# A nanobody against a bacterial Activator of Hsp90 ATPase homologue

Our target was a bacterial Activator of Hsp90 ATPase homologue 1/2-like C-terminal domain-containing protein.

Target sequence: MDPITVQTVVKAPLDHVWKCWTTPEDINSWAFASADWEARESVNDVVTGGTFNTVMAAKDGSAAFDFSGVYTVVEEGSLIEYDLDDQRHVVVKFTETPEGVIVTQTFDPESENARDMQQEGWQAILNNFKSYAERTVR

Starting nanobody, numbered sequentially along the chain: QVQLVESGGGLVQPGGSLRLSCAASGFTFSNYWMNWYRQVPGQGLEWVTSISDKGSTNYADSVKGRFTVSRDNPKSTVSLQMNSLKPEDTGVYYCMALYPPPSVYYHWGQGTQVTVSS

In silico complex, binder last:
């Protein structure tokens, strides 16, 4: 299947954007698509061959999932690639520009949901990341 | 085309039992968490129970011990056995299919009415 790409521009310094993307306490603050969900208990060994896990849970108590994977490439400040537990591949690029940091996620879609639904969902998480990183810049 | 169709609702006396069923089509049923929610008159939507893709169950405190959720993956159905029914269990019961993170997708049924009254 052709990968799907989502993108945003984060108006913050690259060091801050990278920190927010990779620090477990920060990940817990943005790694969800809507206000009905929360992220917690993140762990992140952000090196090639390292692993990560975030618990993504519905606030009403109805569900909790492990979002986990293994990093295949980590180039600090510029590139993260990882495989999810279902082996779908994800590429995250960080590009400095005069307008801010472009964060681009390219992911392998799953076969159950329409491509545009998947694009909207991943974009919502990325938009939440943008909002978090911009309001926490110092 | 995704469809979830609930059935089995009706009028029952306090202390009685009902079994709800939800027939699913248009998606790979075994990959989804299945949920029951209810809309109680004068209240918001309330989570009742869930059953994971692997069969693990969880229940709201208000129904624990009285309700049992189950799934039949070959038939693409989820069921809710409701025992020792109380007037406060009255409401419209909705089946919901949930696809796991990171970007959560929901499919909702149209609901079935359960009325517990003497």
């Amino acid at each position: 299947m052709d990968p799907i790409t989502v993108q945003t521009v984060v108006k913050a310094p690259l060091d801050h954007v990278w920190k927010c993307w990779t620090t477990p306490e920060d990940i817990n603050s943005w790694a969800f698509a809507s206000a009905d969900w929360e992220a917690r208990e993140s762990v992140n060994d952000v090196v090639t061959g390292g692993t990560f896990n975030t618990v993504m849970a519905a606030k009403d108590g109805s569900a909790a999932f492990d979002f986990s994977g293994v990093y295949t490439v980590v180039e600090e400040g510029s590139l993260i690639e990882y495989d999810l537990d279902d082996q779908r591949h994800v590429v995250v690029k960080f590009t400095e520009t005069p307008e801010g940091v472009i964060v681009t996620q390219t992911f392998d879609p799953e076969s159950e949901n329409a491509r545009d639904m998947q694009q909207e969902g991943w974009q919502a998480i990325l938009n939440n990341f943008k909002s978090y990183a911009e309001r926490t810049v110092r | 085309q995704v469809q979830l169709v609930e059935s089995g609702g009706g009028l029952v006396q306090p202390g009685g039992s009902l079994r709800l069923s939800c027939a699913a089509s248009g998606f790979t049923f075994s990959n989804y968490w299945m949920n029951w929610y209810r809309q109680v008159p004068g209240q918001g939507l309330e989570w009742v129970t869930s059953i994971s893709d692997k069969g693990s169950t969880n229940y709201a405190d208000s129904v624990k011990g009285r309700f049992t959720v189950s799934r039949d993956n070959p038939k693409s159905t989820v069921s809710l056995q409701m025992n020792s029914l109380k007037p406060e269990d009255t409401g419209v019961y909705y089946c919901m299919a949930l696809y796991p993170p990171p970007s959560v997708y929901y499919h909702w049924g149209q609901g079935t009415q359960v009325t517990v009254s003497s």

Every structure and binding effect you will meet here was computed, and none was measured.

## 1. p.Tyr32Trp

The predicted effect of p.Tyr32Trp on binding was favorable. In the binder's CDR1, tyrosine had rested against the target's loop residue Glu112. Tryptophan hydrogen-bonded to that glutamate and also reached target Asn113, while binder Ser103 gained a hydrogen bond to the backbone of target Trp122. A broader ring carrying a hydrogen-bond donor seemed to suit this polar loop, and the candidate became the current lead.

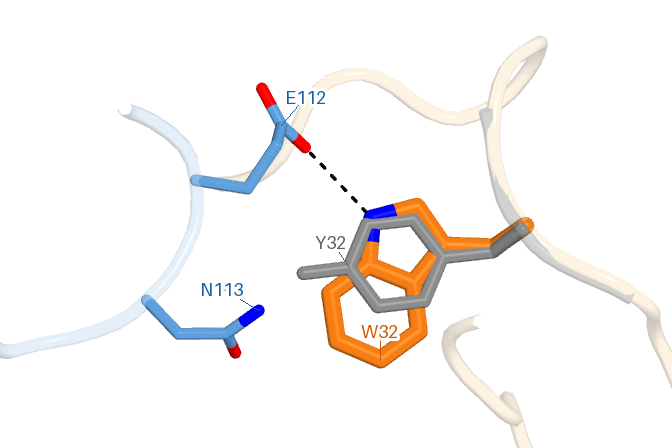
Close-up of p.Tyr32Trp with target Glu112 and Asn113, showing the old side chain in gray, the new in orange and target residues in blue. In every panel, a dashed line is a polar contact in that particular model; the text follows the consensus of the predictions, so the two can differ.

## 2. p.Tyr99Leu

Under p.Tyr99Leu, predicted binding to the target was severely impaired. This CDR3 tyrosine had lain against target Glu110 and Glu112. With leucine, the complex could not be modelled reliably, so we could only suspect that a flat ring fitted there better than a branched chain. The current lead stood.

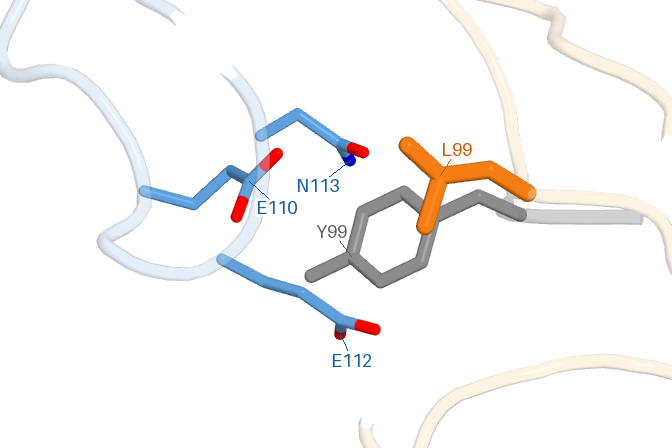
Close-up of p.Tyr99Leu with target Glu110, Glu112 and Asn113.

## 3. p.Ser103Thr

Next came p.Ser103Thr, which neither helped nor hurt modelled binding. The CDR3 serine had touched Gly121 in a target helix and hydrogen-bonded to the backbone of neighboring Trp122. Threonine leaned on both but lacked the bond, perhaps an even trade. We kept serine.

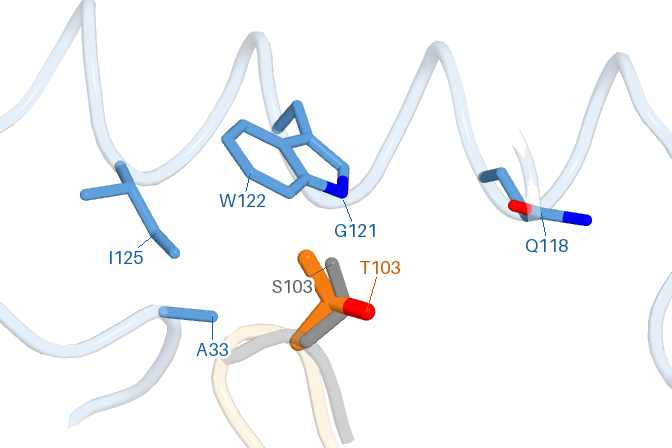
Close-up of p.Ser103Thr with target Gln118, Gly121, Trp122 and Ile125.

## 4. p.Tyr105Trp

With p.Tyr105Trp, predicted binding worsened. The CDR3 tyrosine had spanned target Asn113, Met117 and Gln118, whereas tryptophan held only Met117. Other contacts shifted too: binder Pro101 picked up target Trp37, but binder Pro102 left target Met56. The larger ring probably sat awkwardly beside the helix, and it was not adopted.

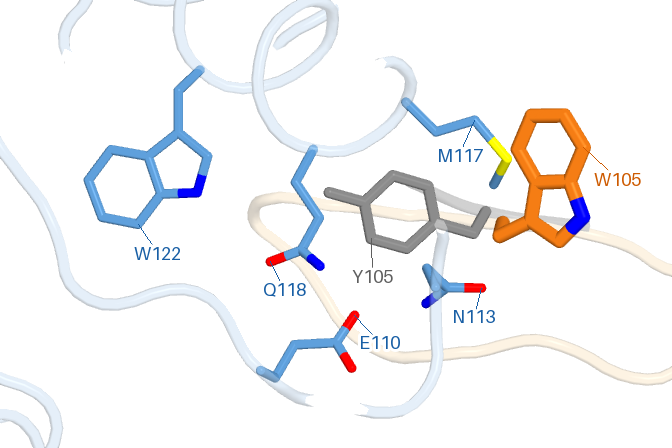
Close-up of p.Tyr105Trp with target Asn113, Met117 and Gln118.

## 5. p.Val104Tyr

When p.Val104Tyr was evaluated, the computed call on binding was unfavorable. Valine in CDR3 had touched target Trp37, and tyrosine extended to target Ala33 and Ile125 as well. But notice the neighbors: binder Ser103 lost its hold on target Gly121 and Trp122, and binder Pro102 slipped off target Met56. The added bulk apparently displaced the loop, so valine stayed.

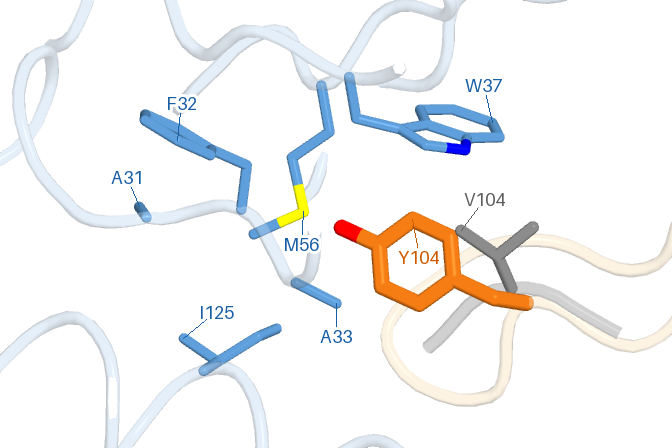
Close-up of p.Val104Tyr with target Ala33, Trp37 and Ile125.

## 6. p.Leu98Arg/p.Pro101Phe/p.Tyr105Asp

Once the binder acquired p.Leu98Arg/p.Pro101Phe/p.Tyr105Asp, the complex was predicted to be far less stable. In CDR3, Leu98 had covered target Trp37 and Phe65, Pro101 had met target Met56 and Phe65, and Tyr105 had lain against the helix. No dependable binding arrangement emerged afterward. Placing charges against largely nonpolar surfaces and removing a rigid proline were both plausible causes, but we could not separate them. The current lead was unchanged.

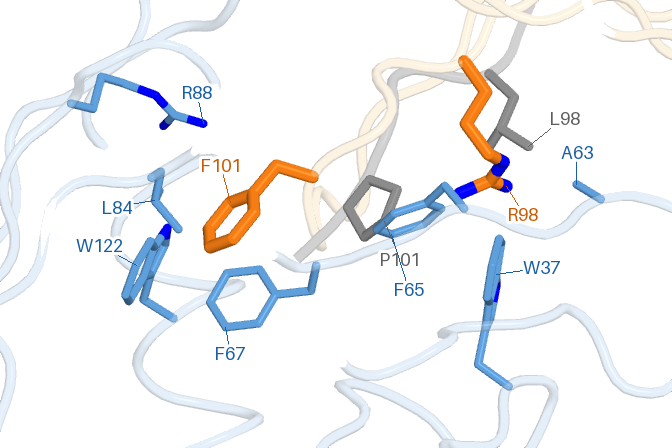
Close-up of p.Leu98Arg and p.Pro101Phe with target Trp37, Phe65 and Phe67.

## 7. p.Tyr106Trp

The effect of p.Tyr106Trp on computed binding was strongly detrimental. This CDR3 tyrosine had hydrogen-bonded to target Trp37. Tryptophan found no lasting contact, and binder Pro102 lost target Met56. Those changes alone hardly explained so large a drop; the bulkier ring may have disturbed the loop. We set it aside.

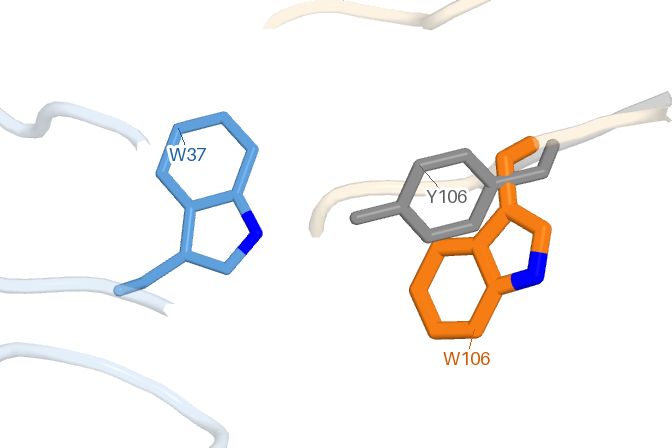
Close-up of p.Tyr106Trp with target Trp37.

## 8. p.Asn35Ile

Under p.Asn35Ile, modelled binding was improved. The asparagine, in CDR1, had only grazed Ser62 in a target loop, and isoleucine settled against it. Binder Tyr37 and Ser50 had supplied hydrogen bonds to that serine from the start, so a snug nonpolar neighbor was probably more useful than another polar group. This became the current lead, carrying Trp32 and Ile35.

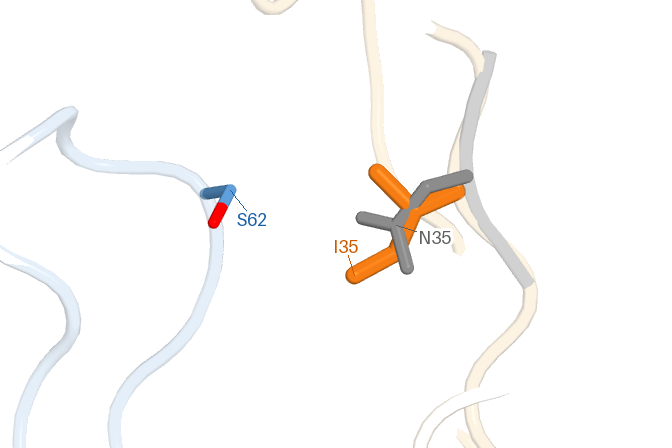
Close-up of p.Asn35Ile with target Ser62.

## 9. p.Leu98Glu

Next came p.Leu98Glu, which badly hurt predicted binding. Glutamate touched the same target residues as the CDR3 leucine, Trp37 and Phe65, while binder Ile35 lost target Ser62. So why the penalty? Most likely, a carboxylate pressed against aromatic rings gave up its surrounding water and received little in return. Leucine stayed.

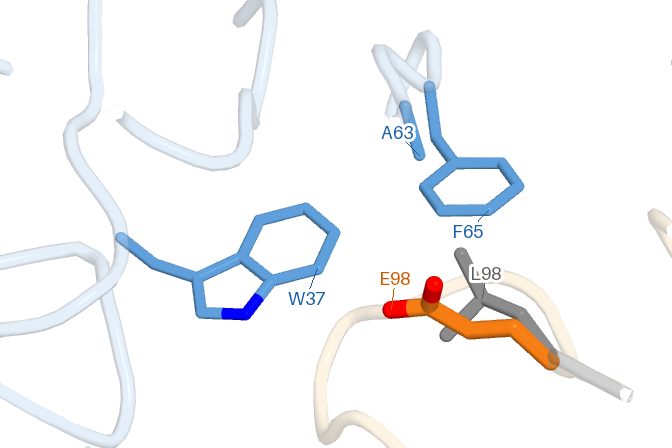
Close-up of p.Leu98Glu with target Trp37, Ala63 and Phe65.

## 10. p.Tyr105Phe

With p.Tyr105Phe, computed binding held about level. Phenylalanine kept the tyrosine's contacts with target Asn113, Met117 and Gln118. Among other small shifts, binder Asn31 gained a hydrogen bond to target Glu112 as binder Thr28 lost one. The tyrosine's hydroxyl appeared dispensable, but with nothing gained, the current lead remained.

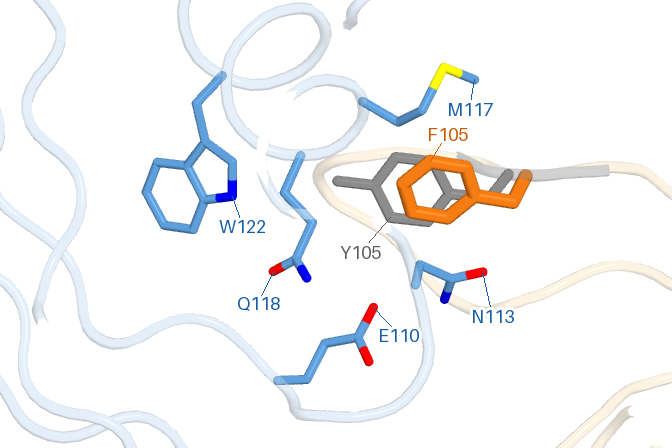
Close-up of p.Tyr105Phe with target Asn113, Met117 and Gln118.

## 11. p.Phe27Leu

When p.Phe27Leu was evaluated, the predicted call on binding was neutral. Both side chains at this CDR1 position merely brushed target Glu112, which suggested a peripheral role. Binder Pro102 lost target Met56 at no evident cost. We retained phenylalanine.

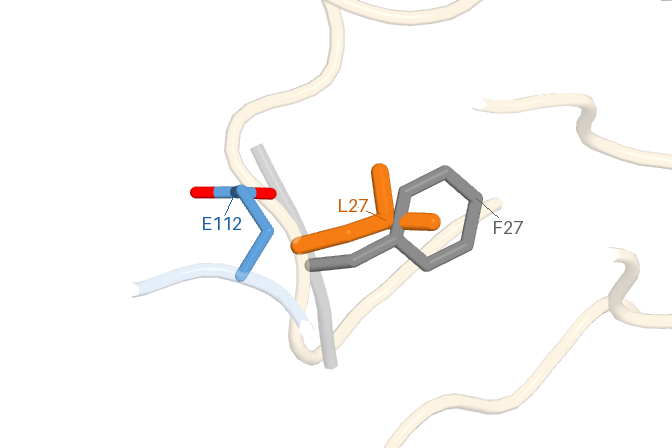
Close-up of p.Phe27Leu with target Glu112.

## 12. p.Phe27Leu/p.Ile35Val/p.Tyr99Leu

Once the binder acquired p.Phe27Leu/p.Ile35Val/p.Tyr99Leu, the modelled complex was less stable. Binder position 27 stayed marginal, and the shorter Val35 scarcely reached target Ser62, where isoleucine had fitted closely. This time Leu99 did occupy the tyrosine's place against target Glu110 and Glu112, and binder His107 gained a hydrogen bond to target Asn113. The earlier candidates cast suspicion on positions 35 and 99, without dividing the blame. None of these replacements was kept.

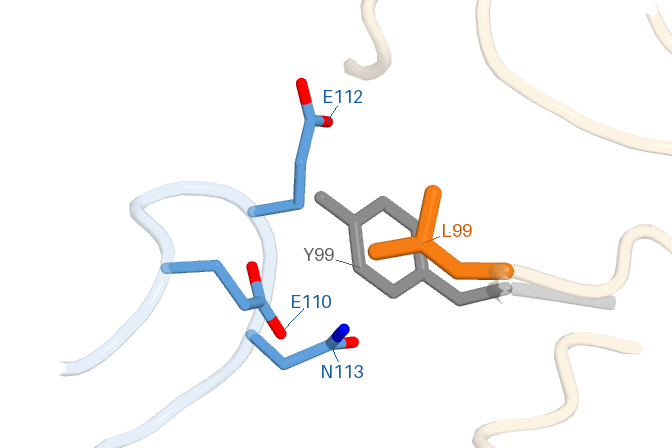
Close-up of p.Tyr99Leu with target Glu110, Glu112 and Asn113.

## 13. p.Asn31Thr/p.Tyr99Arg/p.Tyr105Arg

The effect of p.Asn31Thr/p.Tyr99Arg/p.Tyr105Arg on predicted binding was sharply detrimental. Parts of it looked attractive: Thr31 in CDR1 moved closer to target Glu112, and Arg99 formed a salt bridge with target Glu110. However, Arg99 traded target Glu112 for Asn113, Arg105 kept only target Met117, and binder Thr28 lost its backbone hydrogen bond to Glu112. An exposed salt bridge often contributes little, and perhaps could not offset the loss of both aromatic rings. The current lead stood.

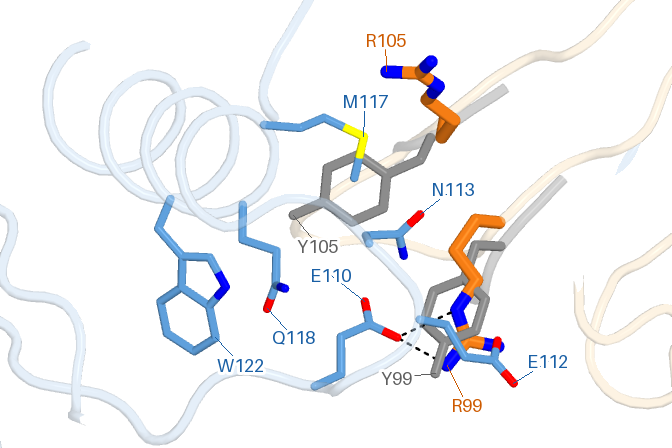
Close-up of p.Tyr99Arg and p.Tyr105Arg with target Glu110, Glu112, Asn113 and Met117.

## 14. p.Val104Gly/p.Tyr105Ala/p.Tyr106Glu

Under p.Val104Gly/p.Tyr105Ala/p.Tyr106Glu, computed binding was improved. Gly104 and Glu106 gave up their predecessors' contacts with target Trp37, and Ala105 retained only target Met117. Meanwhile, binder Pro101 gained target Trp37, binder Pro102 exchanged target Met56 for Ile125, and binder Asn31 hydrogen-bonded to target Glu112.

Trimming this stretch of CDR3 may have let the prolines settle better, although no single replacement could take the credit. The result also suggested that the old hydrogen bond from Tyr106 was not essential. All three replacements entered the current lead.

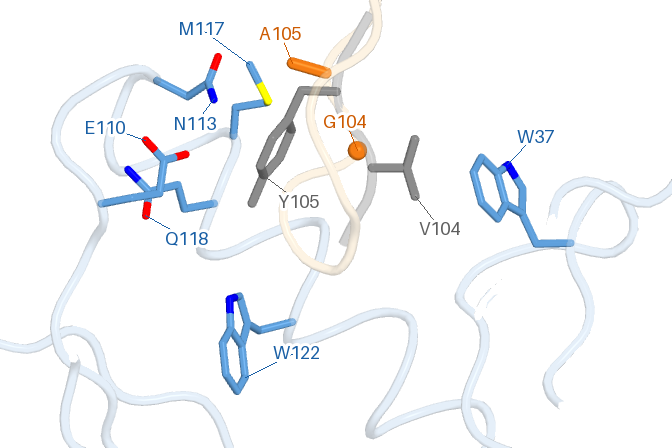
Close-up of p.Val104Gly and p.Tyr105Ala with target Trp37, Asn113, Met117 and Gln118.

## 15. p.Pro102Leu

Next came p.Pro102Leu, which hurt modelled binding severely. The CDR3 proline had nestled among target Phe67, Trp122 and Ile125. Leucine kept these and added target Met56, but binder Pro101 lost both Met56 and target Trp37, and binder Asn31 lost its bond to target Glu112. Proline's compact ring and constrained backbone probably positioned the loop in a way that hydrophobicity alone could not. We kept proline.

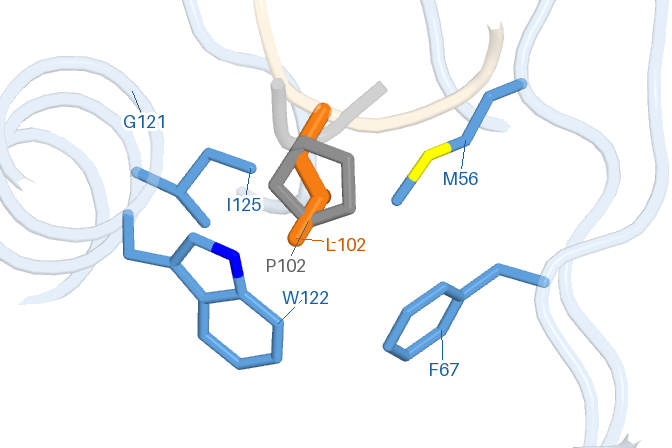
Close-up of p.Pro102Leu with target Met56, Phe67, Trp122 and Ile125.

## 16. p.Ser50Gly/p.Pro100Phe/p.Pro102Gln

With p.Ser50Gly/p.Pro100Phe/p.Pro102Gln, predicted binding worsened greatly. In CDR2, Gly50 forfeited the serine's hydrogen bond to the backbone of target Ser62. In CDR3, Phe100 met target Phe67 where proline had met Phe65, and Gln102 put a polar amide among target Met56, Phe67, Trp122 and Ile125. Any of these could have contributed, though the outcome again fitted a need for rigid prolines. The candidate was dropped.

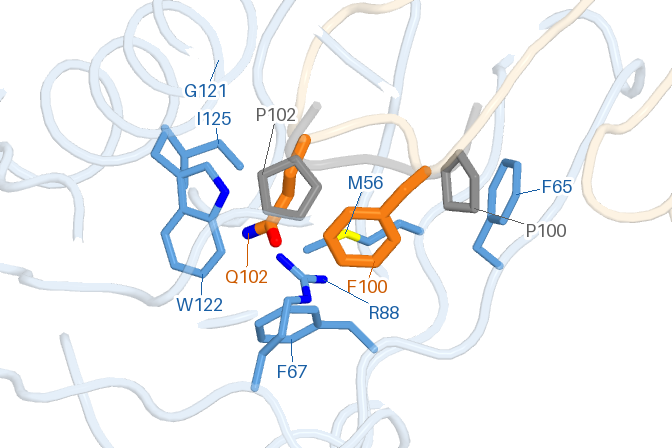
Close-up of p.Pro100Phe and p.Pro102Gln with target Met56, Phe65, Phe67, Trp122 and Ile125.

## 17. p.Leu98Arg/p.Tyr99Phe/p.Pro101Phe

When p.Leu98Arg/p.Tyr99Phe/p.Pro101Phe was evaluated, the computed call on binding was very unfavorable. Phe99 preserved the tyrosine's contacts with target Glu110 and Glu112. Arg98, however, kept target Trp37 but lost Phe65, and Phe101 abandoned target Trp37, Met56 and Phe65 for Phe67. Disruption of this nonpolar patch seemed the likeliest cause, though the replacements were not tested separately. The current lead remained.

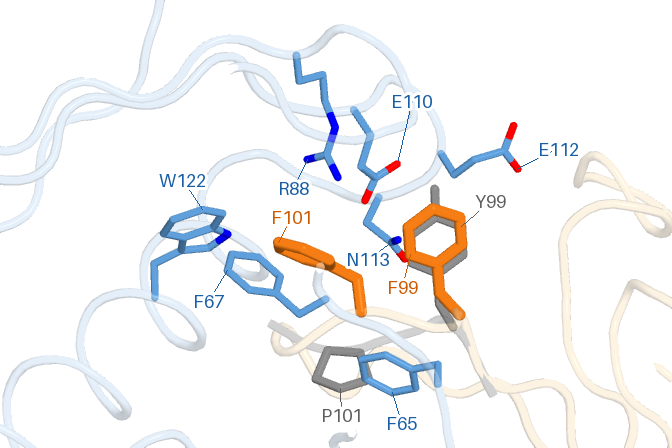
Close-up of p.Tyr99Phe and p.Pro101Phe with target Phe65, Phe67, Glu110 and Glu112.

## What the predictions favored

The best design was candidate 14, carrying p.Tyr32Trp/p.Asn35Ile/p.Val104Gly/p.Tyr105Ala/p.Tyr106Glu. It was predicted to bind far better than the starting nanobody, and its interface was modelled with confidence.

Final sequence: QVQLVESGGGLVQPGGSLRLSCAASGFTFSNWWMIWYRQVPGQGLEWVTSISDKGSTNYADSVKGRFTVSRDNPKSTVSLQMNSLKPEDTGVYYCMALYPPPSGAEHWGQGTQVTVSS

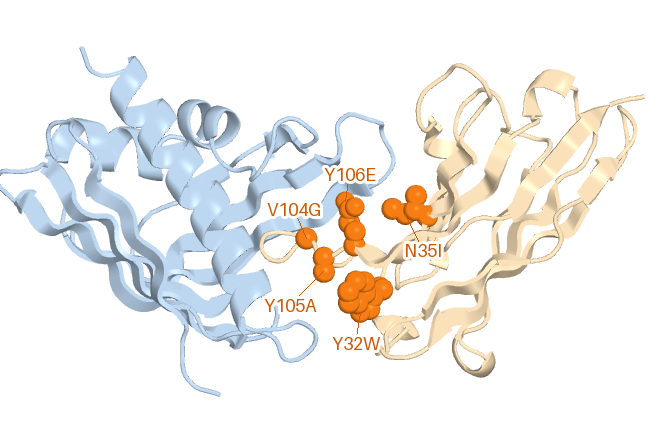
The whole final complex, with the target in pale blue, the binder in pale orange and side chains differing from the start as orange spheres.

So what did this target want? First, the predictions favored compact, nonpolar side chains against its Trp37, Met56, Phe65, Phe67, Trp122 and Ile125. The binder supplied Leu98 and the prolines at 100 to 102, with Trp33 alongside on target Phe65.

Second, at the target's Glu110 to Asn113 loop, they favored rings and uncharged hydrogen-bond donors: binder Trp32 and Tyr99, supported by Thr28, Asn31 and Ser103. Around target Asp60 to Ser62, they favored the close fit of binder Ile35, beside the unchanged Trp47 and the hydrogen bonds from Tyr37 and Ser50.

Third, they favored less bulk across binder positions 104 to 106, where glycine, alanine and glutamate succeeded as a set and each enlargement to a bigger aromatic ring fared worse.

The things to avoid, on these predictions, were charge at binder position 98, loss of the ring at 99, and replacement of the prolines, most clearly Pro102. A side chain that touched more of the target was no bargain when its neighbors lost their footing.